Biochemist: What surface does the binder cover, and what are the starting sequences?

Structural biologist: It covers a mostly helical patch, with nonpolar side chains bordered by polar ones, on 2-amino-4-hydroxy-6-hydroxymethyldihydropteridine pyrophosphokinase from unclassified Verrucomicrobiota. The binder has 65 residues and two helices. All structures and binding effects here are computed, and none has been tested experimentally.

Biochemist: The target sequence, possibly one domain of the enzyme, is: MPIGIALGSNLGESKMILKKSIEELLTIHNGAPETFLRSSFYKTAPLDCPLGSPPFLNAAIQLETQLSPYEVLVFLQAMELQAGRPNKRDFHAPRTLDLDLLYYNSITIVSPQLVLPHPRIQHRFFVLKPLVDINPDLILPGWEKTAASYLELLETTDI

The starting binder is: MLKFDKNMTKEERREALREAFREVQEEWRKNMPDANFSDEKLEALVERMAEAMDKFDEKFDELFQ

Computed backbone of the complex, before any changes:
């Protein structure tokens, strides 16, 4: 099952942290090497962070897995904790590693633990930009446009 | 990071995974008690992840011997 994951970091050695995170995610890839897709790294402004926060480094990947959506969620959360994630209740703190499950094939989930597709992809430049790197033609359940089209809308609307 | 030393035995890898997943389980029990993240589910996940990592290591060794 193809899954999309967003990665972000703005605390510590962010580039090395993201590289190591991608290497860990590769260990659960159950497909041909060429079906493991990864974006470039993008530097973005720290949205809703304390003044003086460093910029985020963001990426996206797509991999194949036989893990269930909740098994993937637990794996991602374990990676975040091992990387030394700050207090979860402080949404404005800098983050060593932030991992979001964006989509799991074409399924829809709405639960307290997990909402798929991730509900804010279409409005987040730091997710859409790297996602378009790996799949510009992506259309998730409930979408009326491709990822590339949504990215274009954000870039023209902000100007 | 969850990716551990290449020299870990299979049993050492399982224990490291179990420790990491127990931290997540504790967070769920505190913040999302209705999610029912049981010890049985935790052990099943440890076995699935350890098997996946073992298979990845075997493929890596075959490619780079």
């Amino acid at each position: 099952m193809p899954i999309g994951i967003a990665l972000g970091s703005n605390l510590g050695e962010s580039k090395m942290i993201l590289k190591k995170s991608i290497e860990e995610l590769l260990t659960i890839h159950n497909g041909a090497p060429e079906t493991f897709l990864r974006s470039s790294f993008y530097k973005t402004a720290p949205l809703d962070c304390p003044l003086g926060s460093p910029p985020f480094l963001n990426a996206a990947i797509q991999l194949e897995t036989q893990l269930s959506p909740y098994e993937v969620l637990v794996f991602l959360q374990a990676m975040e904790l091992q990387a030394g994630r700050p207090n979860k209740r402080d949404f404005h703190a800098p983050r060593t590693l932030d991992l979001d499950l964006l989509y799991y094939n074409s399924i829809t989930i709405v639960s307290p633990q997990l909402v798929l597709p991730h509900p804010r992809i279409q409005h987040r430049f730091f997710v859409l930009k790297p996602l378009v790197d790996i799949n510009p033609d992506l259309i998730l359940p409930g979408w009326e446009k491709t990822a590339a089209s949504y990215l274009e809308l954000l870039e023209t609307t902000d100007i | 990071m969850l990716k551990f030393d290449k020299n870990m035995t299979k049993e050492e890898r399982r224990e490291a995974l179990r420790e990491a997943f127990r931290e997540v389980q504790e967070e769920w029990r505190k913040n999302m008690p209705d999610a029912n993240f049981s010890d049985e589910k935790l052990e099943a996940l440890v076995e699935r992840m350890a098997e996946a990592m073992d298979k990845f290591d075997e493929k890596f060794d075959e490619l780079f011997q």

What does the first candidate, K3F, do?

Structural biologist: K3, in the binder's opening loop, rests against target E24 and makes a backbone hydrogen bond to it. The edit is predicted to bind better, so it carries forward. F3 touches target E24, F75, A78, M79 and Q82, while binder F4 takes up a backbone bond to E24. The ring probably buries a nonpolar patch that suits lysine poorly.

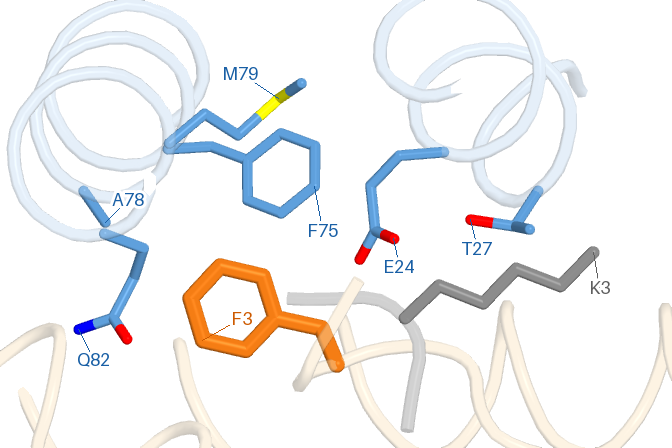
K3F beside target E24, F75, A78, M79 and Q82, with old side chains gray, new ones orange and target residues blue. Throughout, dashed lines are the polar contacts of just the one model drawn; the discussion ignores those that don't recur across predictions.

Biochemist: What about L2V/A20H?

Structural biologist: Binder L2 grazes target Q82, and A20, in the first helix, packs against it. This candidate is far inferior by the score. V2 contacts Q82 and forms a backbone bond to target E24, and H20 hydrogen-bonds to Q82. Those gains don't explain the loss, and either edit could be responsible.

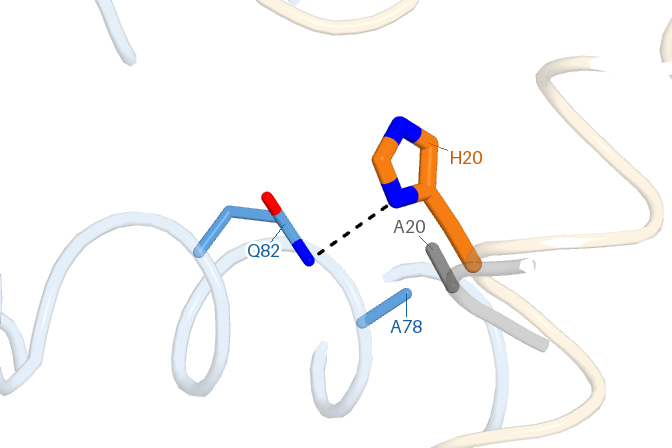
A20H with target A78 and Q82.

Biochemist: And W28R, further along that helix?

Structural biologist: W28 lies against target L73, V74 and Q113 and hydrogen-bonds to Q77. Predicted binding is about unchanged, so the edit is set aside. R28 gives up the packing but bonds to both Q77 and Q113, perhaps an even trade.

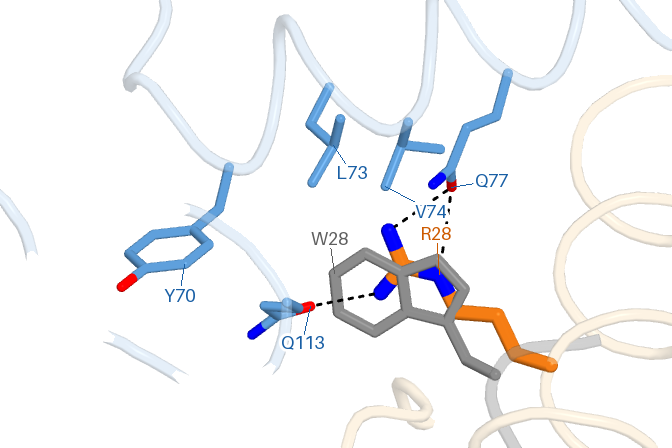
W28R with target L73, V74, Q77 and Q113.

Biochemist: What happens with M1R?

Structural biologist: M1, at the binder's tip, touches target K20 and E24. The candidate scores level with the best design so far. R1 has no steady target contact, suggesting that the methionine contributes little.

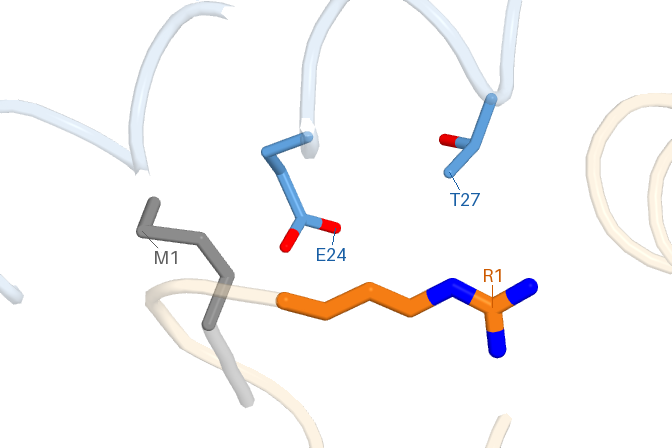
M1R near target E24 and T27, with the old binder laid onto the new pose.

Biochemist: How does L2Y/A20H fare?

Structural biologist: The edits again replace the binder's L2 and A20, both next to target Q82. The pair underperforms badly in silico. Y2 reaches many target residues, including E24, M79 and L97, and hydrogen-bonds to S21, whereas H20 only brushes A78 and Q82. A20H is common to both losing pairs, which makes it a suspect without proving the case.

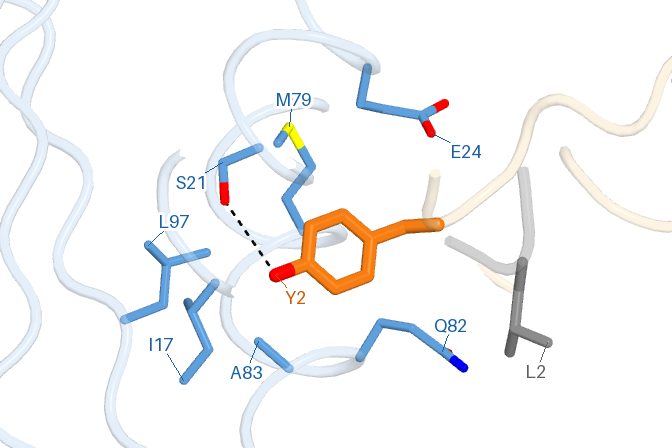
L2Y with target S21, E24, M79, Q82 and L97.

Biochemist: What about M32A, in the loop between the helices?

Structural biologist: M32 leans on target Q113. Shortening it is computed to be neutral. A32 still reaches Q113, so a long side chain seems unnecessary.

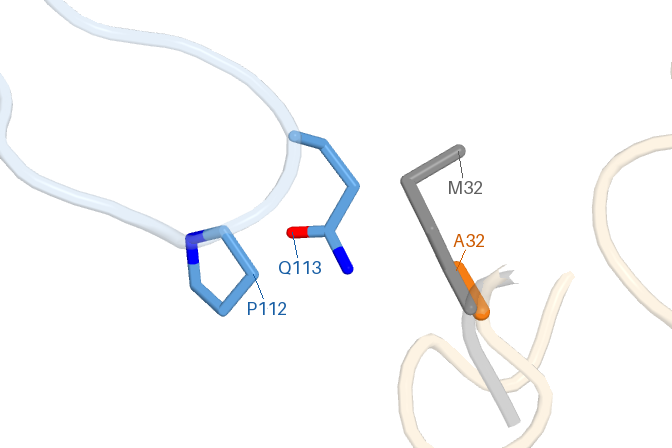
M32A with target P112 and Q113.

Biochemist: What does F3N/E27Y do?

Structural biologist: Binder F3 sits on the patch around target F75 and M79, while binder E27, in the first helix, has no steady partner. The result is a poorer predicted binder. N3 only skims target E24, and Y27 finds no lasting contact. Losing the ring's packing is the likely cause, consistent with K3F, although two residues change here.

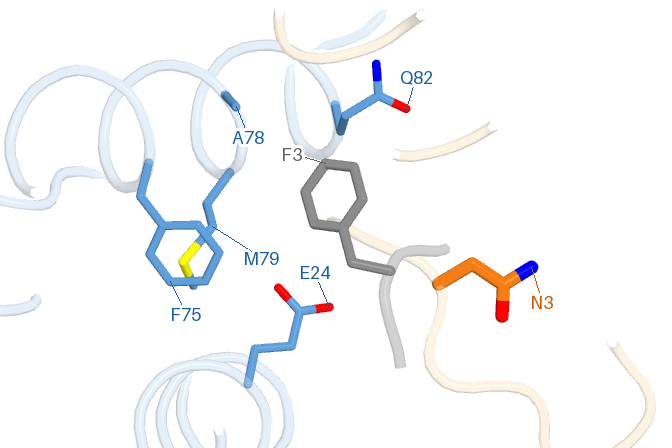
F3N with target E24, F75, A78, M79 and Q82.

Biochemist: And L2R/R48F?

Structural biologist: Binder L2 is at the edge of target Q82. R48, in the second helix, forms a salt bridge with target E71, bonds to the backbone of Q66 and packs against L67. Together the edits are computed to be strongly unfavorable. R2 hardly touches Q82, and F48 keeps only L67. The lost polar bonds or an ill-fitting ring might matter, but so might the new charge at position 2.

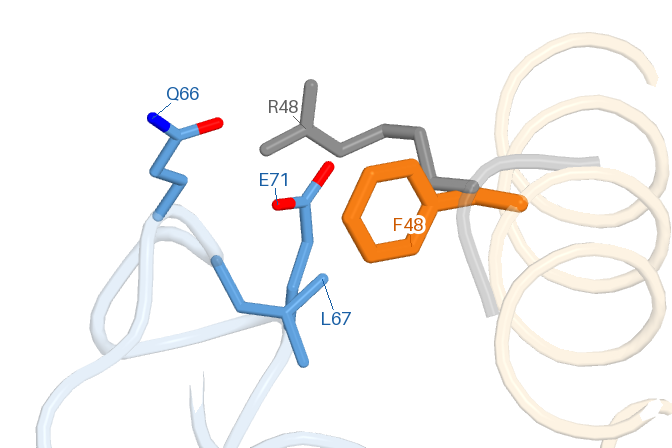
R48F with target Q66, L67 and E71.

Biochemist: What about A20R/V24T, both in the first helix?

Structural biologist: A20 meets target Q82, and V24 nestles against target V74, Q77 and A78. This candidate is predicted to bind much worse. R20 still touches Q82, but T24 retains only V74, and binder F3 loses M79 and Q82. A hydroxyl may suit the largely nonpolar site poorly, or arginine may be too bulky for position 20.

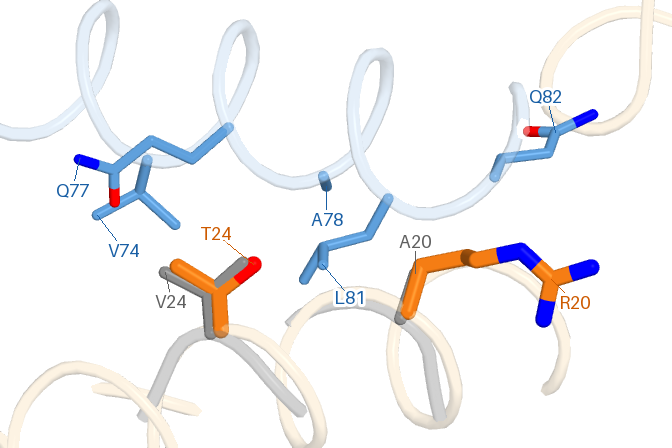
A20R/V24T with target V74, Q77, A78 and Q82.

Biochemist: How does L2H do on its own?

Structural biologist: L2 has only its glancing contact with target Q82. The score hardly moves. H2 just brushes target E24, so this position appears not to depend on leucine.

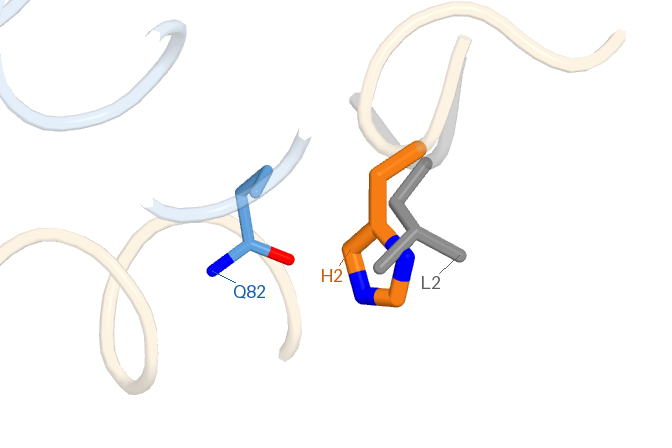
L2H near target Q82.

Biochemist: And A35N?

Structural biologist: A35, in the binder's connecting loop, packs against target Q113. The two designs are comparable in silico. N35 touches Q113 only lightly, and binder E23 loses a salt bridge to target R85. Neither contact seems decisive.

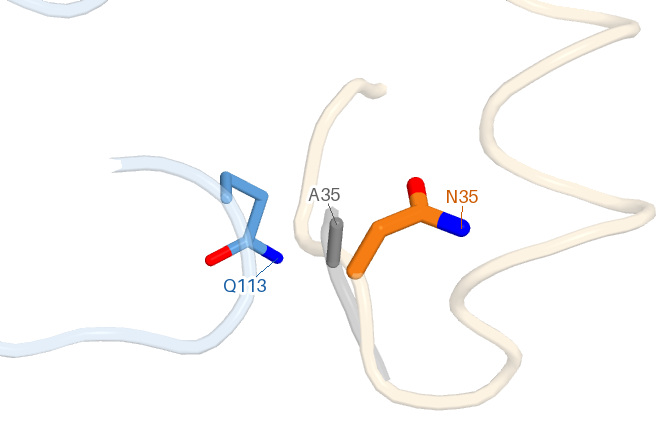
A35N with target Q113.

Biochemist: What comes of M1Y/W28Y?

Structural biologist: Binder M1 contacts target K20 and E24, while W28 spans L73, V74 and Q113 and bonds to Q77. Predicted binding stays about the same. Y1 grazes E24, and Y28 packs against Q77 and hydrogen-bonds to it. Tryptophan, arginine and tyrosine all make that bond, which may explain their similar showing.

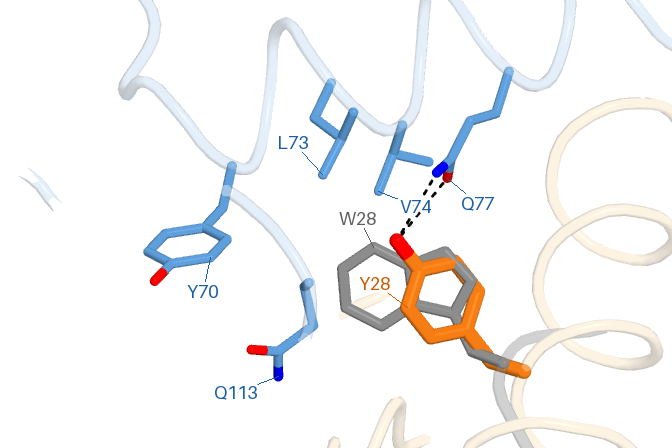
W28Y with target L73, V74, Q77 and Q113.

Biochemist: What about R48L?

Structural biologist: It replaces the binder arginine that pairs with target E71 and contacts Q66 and L67. By the score, this is a tie. L48 keeps only L67, while binder M53 gains contacts with target E24 and T27. The salt bridge looks dispensable, so its loss alone is unlikely to explain L2R/R48F.

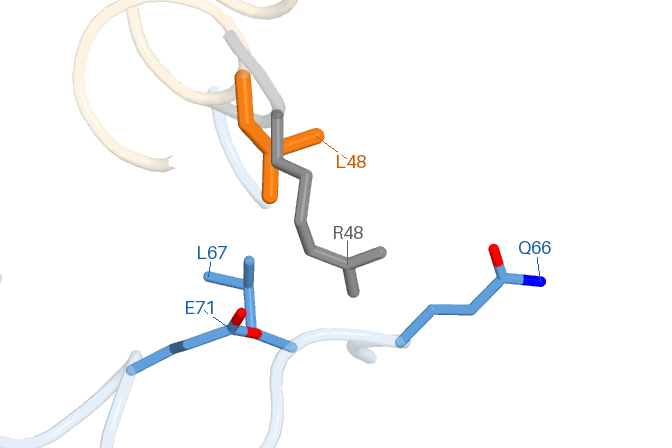
R48L with target Q66, L67 and E71.

Biochemist: And A52Q, one turn further on?

Structural biologist: A52 sits just within reach of target T27 and I28. The edit is computed to make no real difference. Q52 hydrogen-bonds to the backbone of both and packs against I28. Such bonds may merely repay the cost of displacing water.

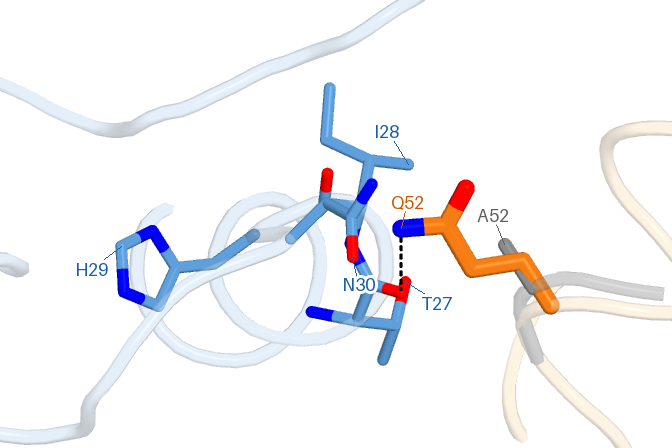
A52Q with target T27, I28, H29 and N30.

Biochemist: What does E19D do?

Structural biologist: E19, in the binder's first helix, makes no steady target contact. The candidate performs about equally in silico. D19 makes none either and keeps the same charge, so the interface probably changes little.

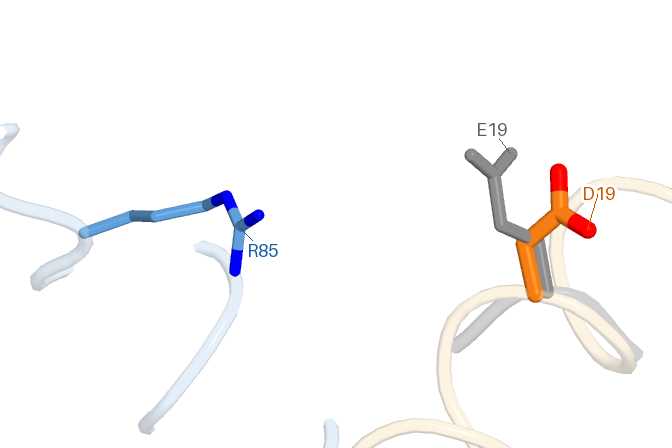
E19D near target R85.

Biochemist: What about W28R/L63F?

Structural biologist: The best design so far still has K3F as its only edit. Its W28 contacts target L73, V74, Q77 and Q113, while L63, late in the second helix, has no stable partner. This candidate is superior by the score, and both edits are kept. R28 bonds to Q77 and Q113, F63 packs against target P33, and binder M53 gains target T27 and I28. Since W28R alone is neutral, the ring on proline is the likelier source, though the edits may act together.

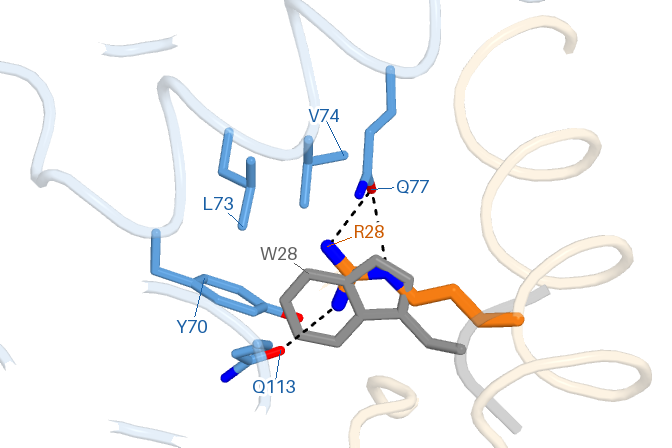
W28R with target L73, V74, Q77 and Q113.

Biochemist: How does L45M fare?

Structural biologist: L45, in the binder's second helix, rests on target E71 and V74. The edited design outperforms in silico and becomes the best design so far. M45 has the same partners, and binder L17 now reaches target F75. Flexible, unbranched methionine may let the helices settle more snugly, but the contacts at position 45 don't show why it helps.

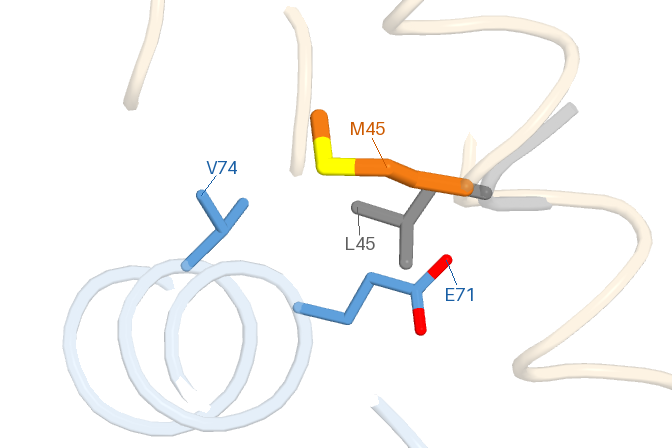
L45M with target E71 and V74.

Biochemist: And F56L/E62Y, in the same helix?

Structural biologist: F56 covers target L26 and T27, and E62 brushes target P33. This is a much poorer predicted binder. L56 holds only T27, Y62 still barely reaches P33, and binder L17, V24 and M53 each lose a contact. Removing the ring plausibly loosens the interface, although E62Y could share the blame.

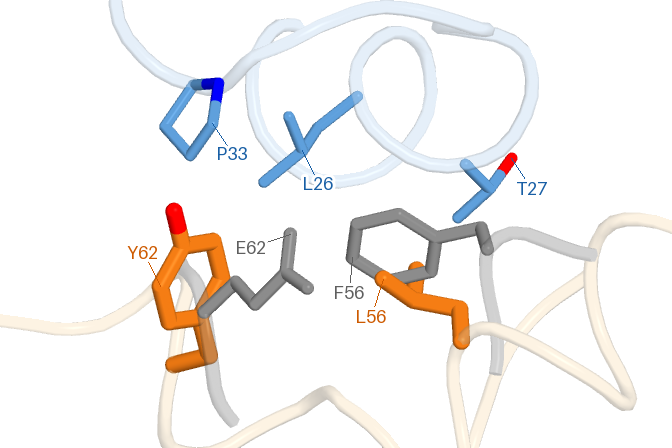
F56L/E62Y with target L26, T27 and P33.

Biochemist: What happens with V24A?

Structural biologist: Binder V24 fits against target V74, Q77 and A78. The edit is computed to be highly unfavorable. A24 keeps Q77 and A78 but loses V74, probably leaving a gap. T24 retained V74 in the losing A20R/V24T pair but lost the other two, so both valine's size and its nonpolar character may count.

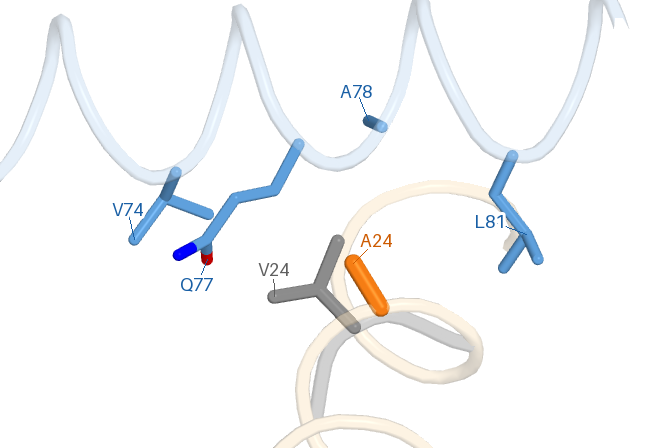
V24A with target V74, Q77, A78 and L81.

Biochemist: Which design is best overall?

Structural biologist: It is K3F/W28R/L45M/L63F, which is predicted to bind far better than the start and has a confidently modelled interface. Its sequence is: MLFFDKNMTKEERREALREAFREVQEERRKNMPDANFSDEKLEAMVERMAEAMDKFDEKFDEFFQ

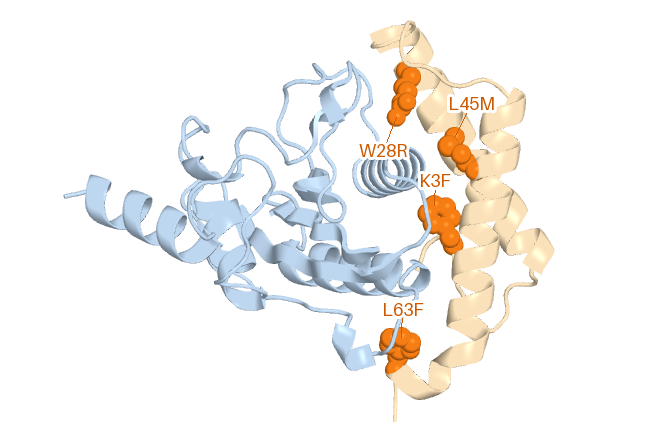
The final complex, with the target pale blue, the binder pale orange and side chains that differ from the start as orange spheres.

Biochemist: So what does this target want from a binder?

Structural biologist: The predictions favor nonpolar cover over target V74, F75 and A78. That means phenylalanine at binder position 3, valine at 24 and methionine over leucine at 45, supported by F21, F37, M49 and M53, which no candidate varies. They also favor rings at binder positions 56 and 63, covering target L26, T27 and P33, though that evidence comes from paired edits. Position 28 accepts several side chains that hydrogen-bond to target Q77.

Binder positions 1, 19, 32, 35 and 52 tolerate the edits tried, as do position 2 with histidine and position 48 with leucine. Extra hydrogen bonds alone bring no clear predicted gain. The models argue against shrinking V24 and, less directly, against making positions 3 or 24 polar, trimming F56, enlarging A20 or combining L2R with R48F.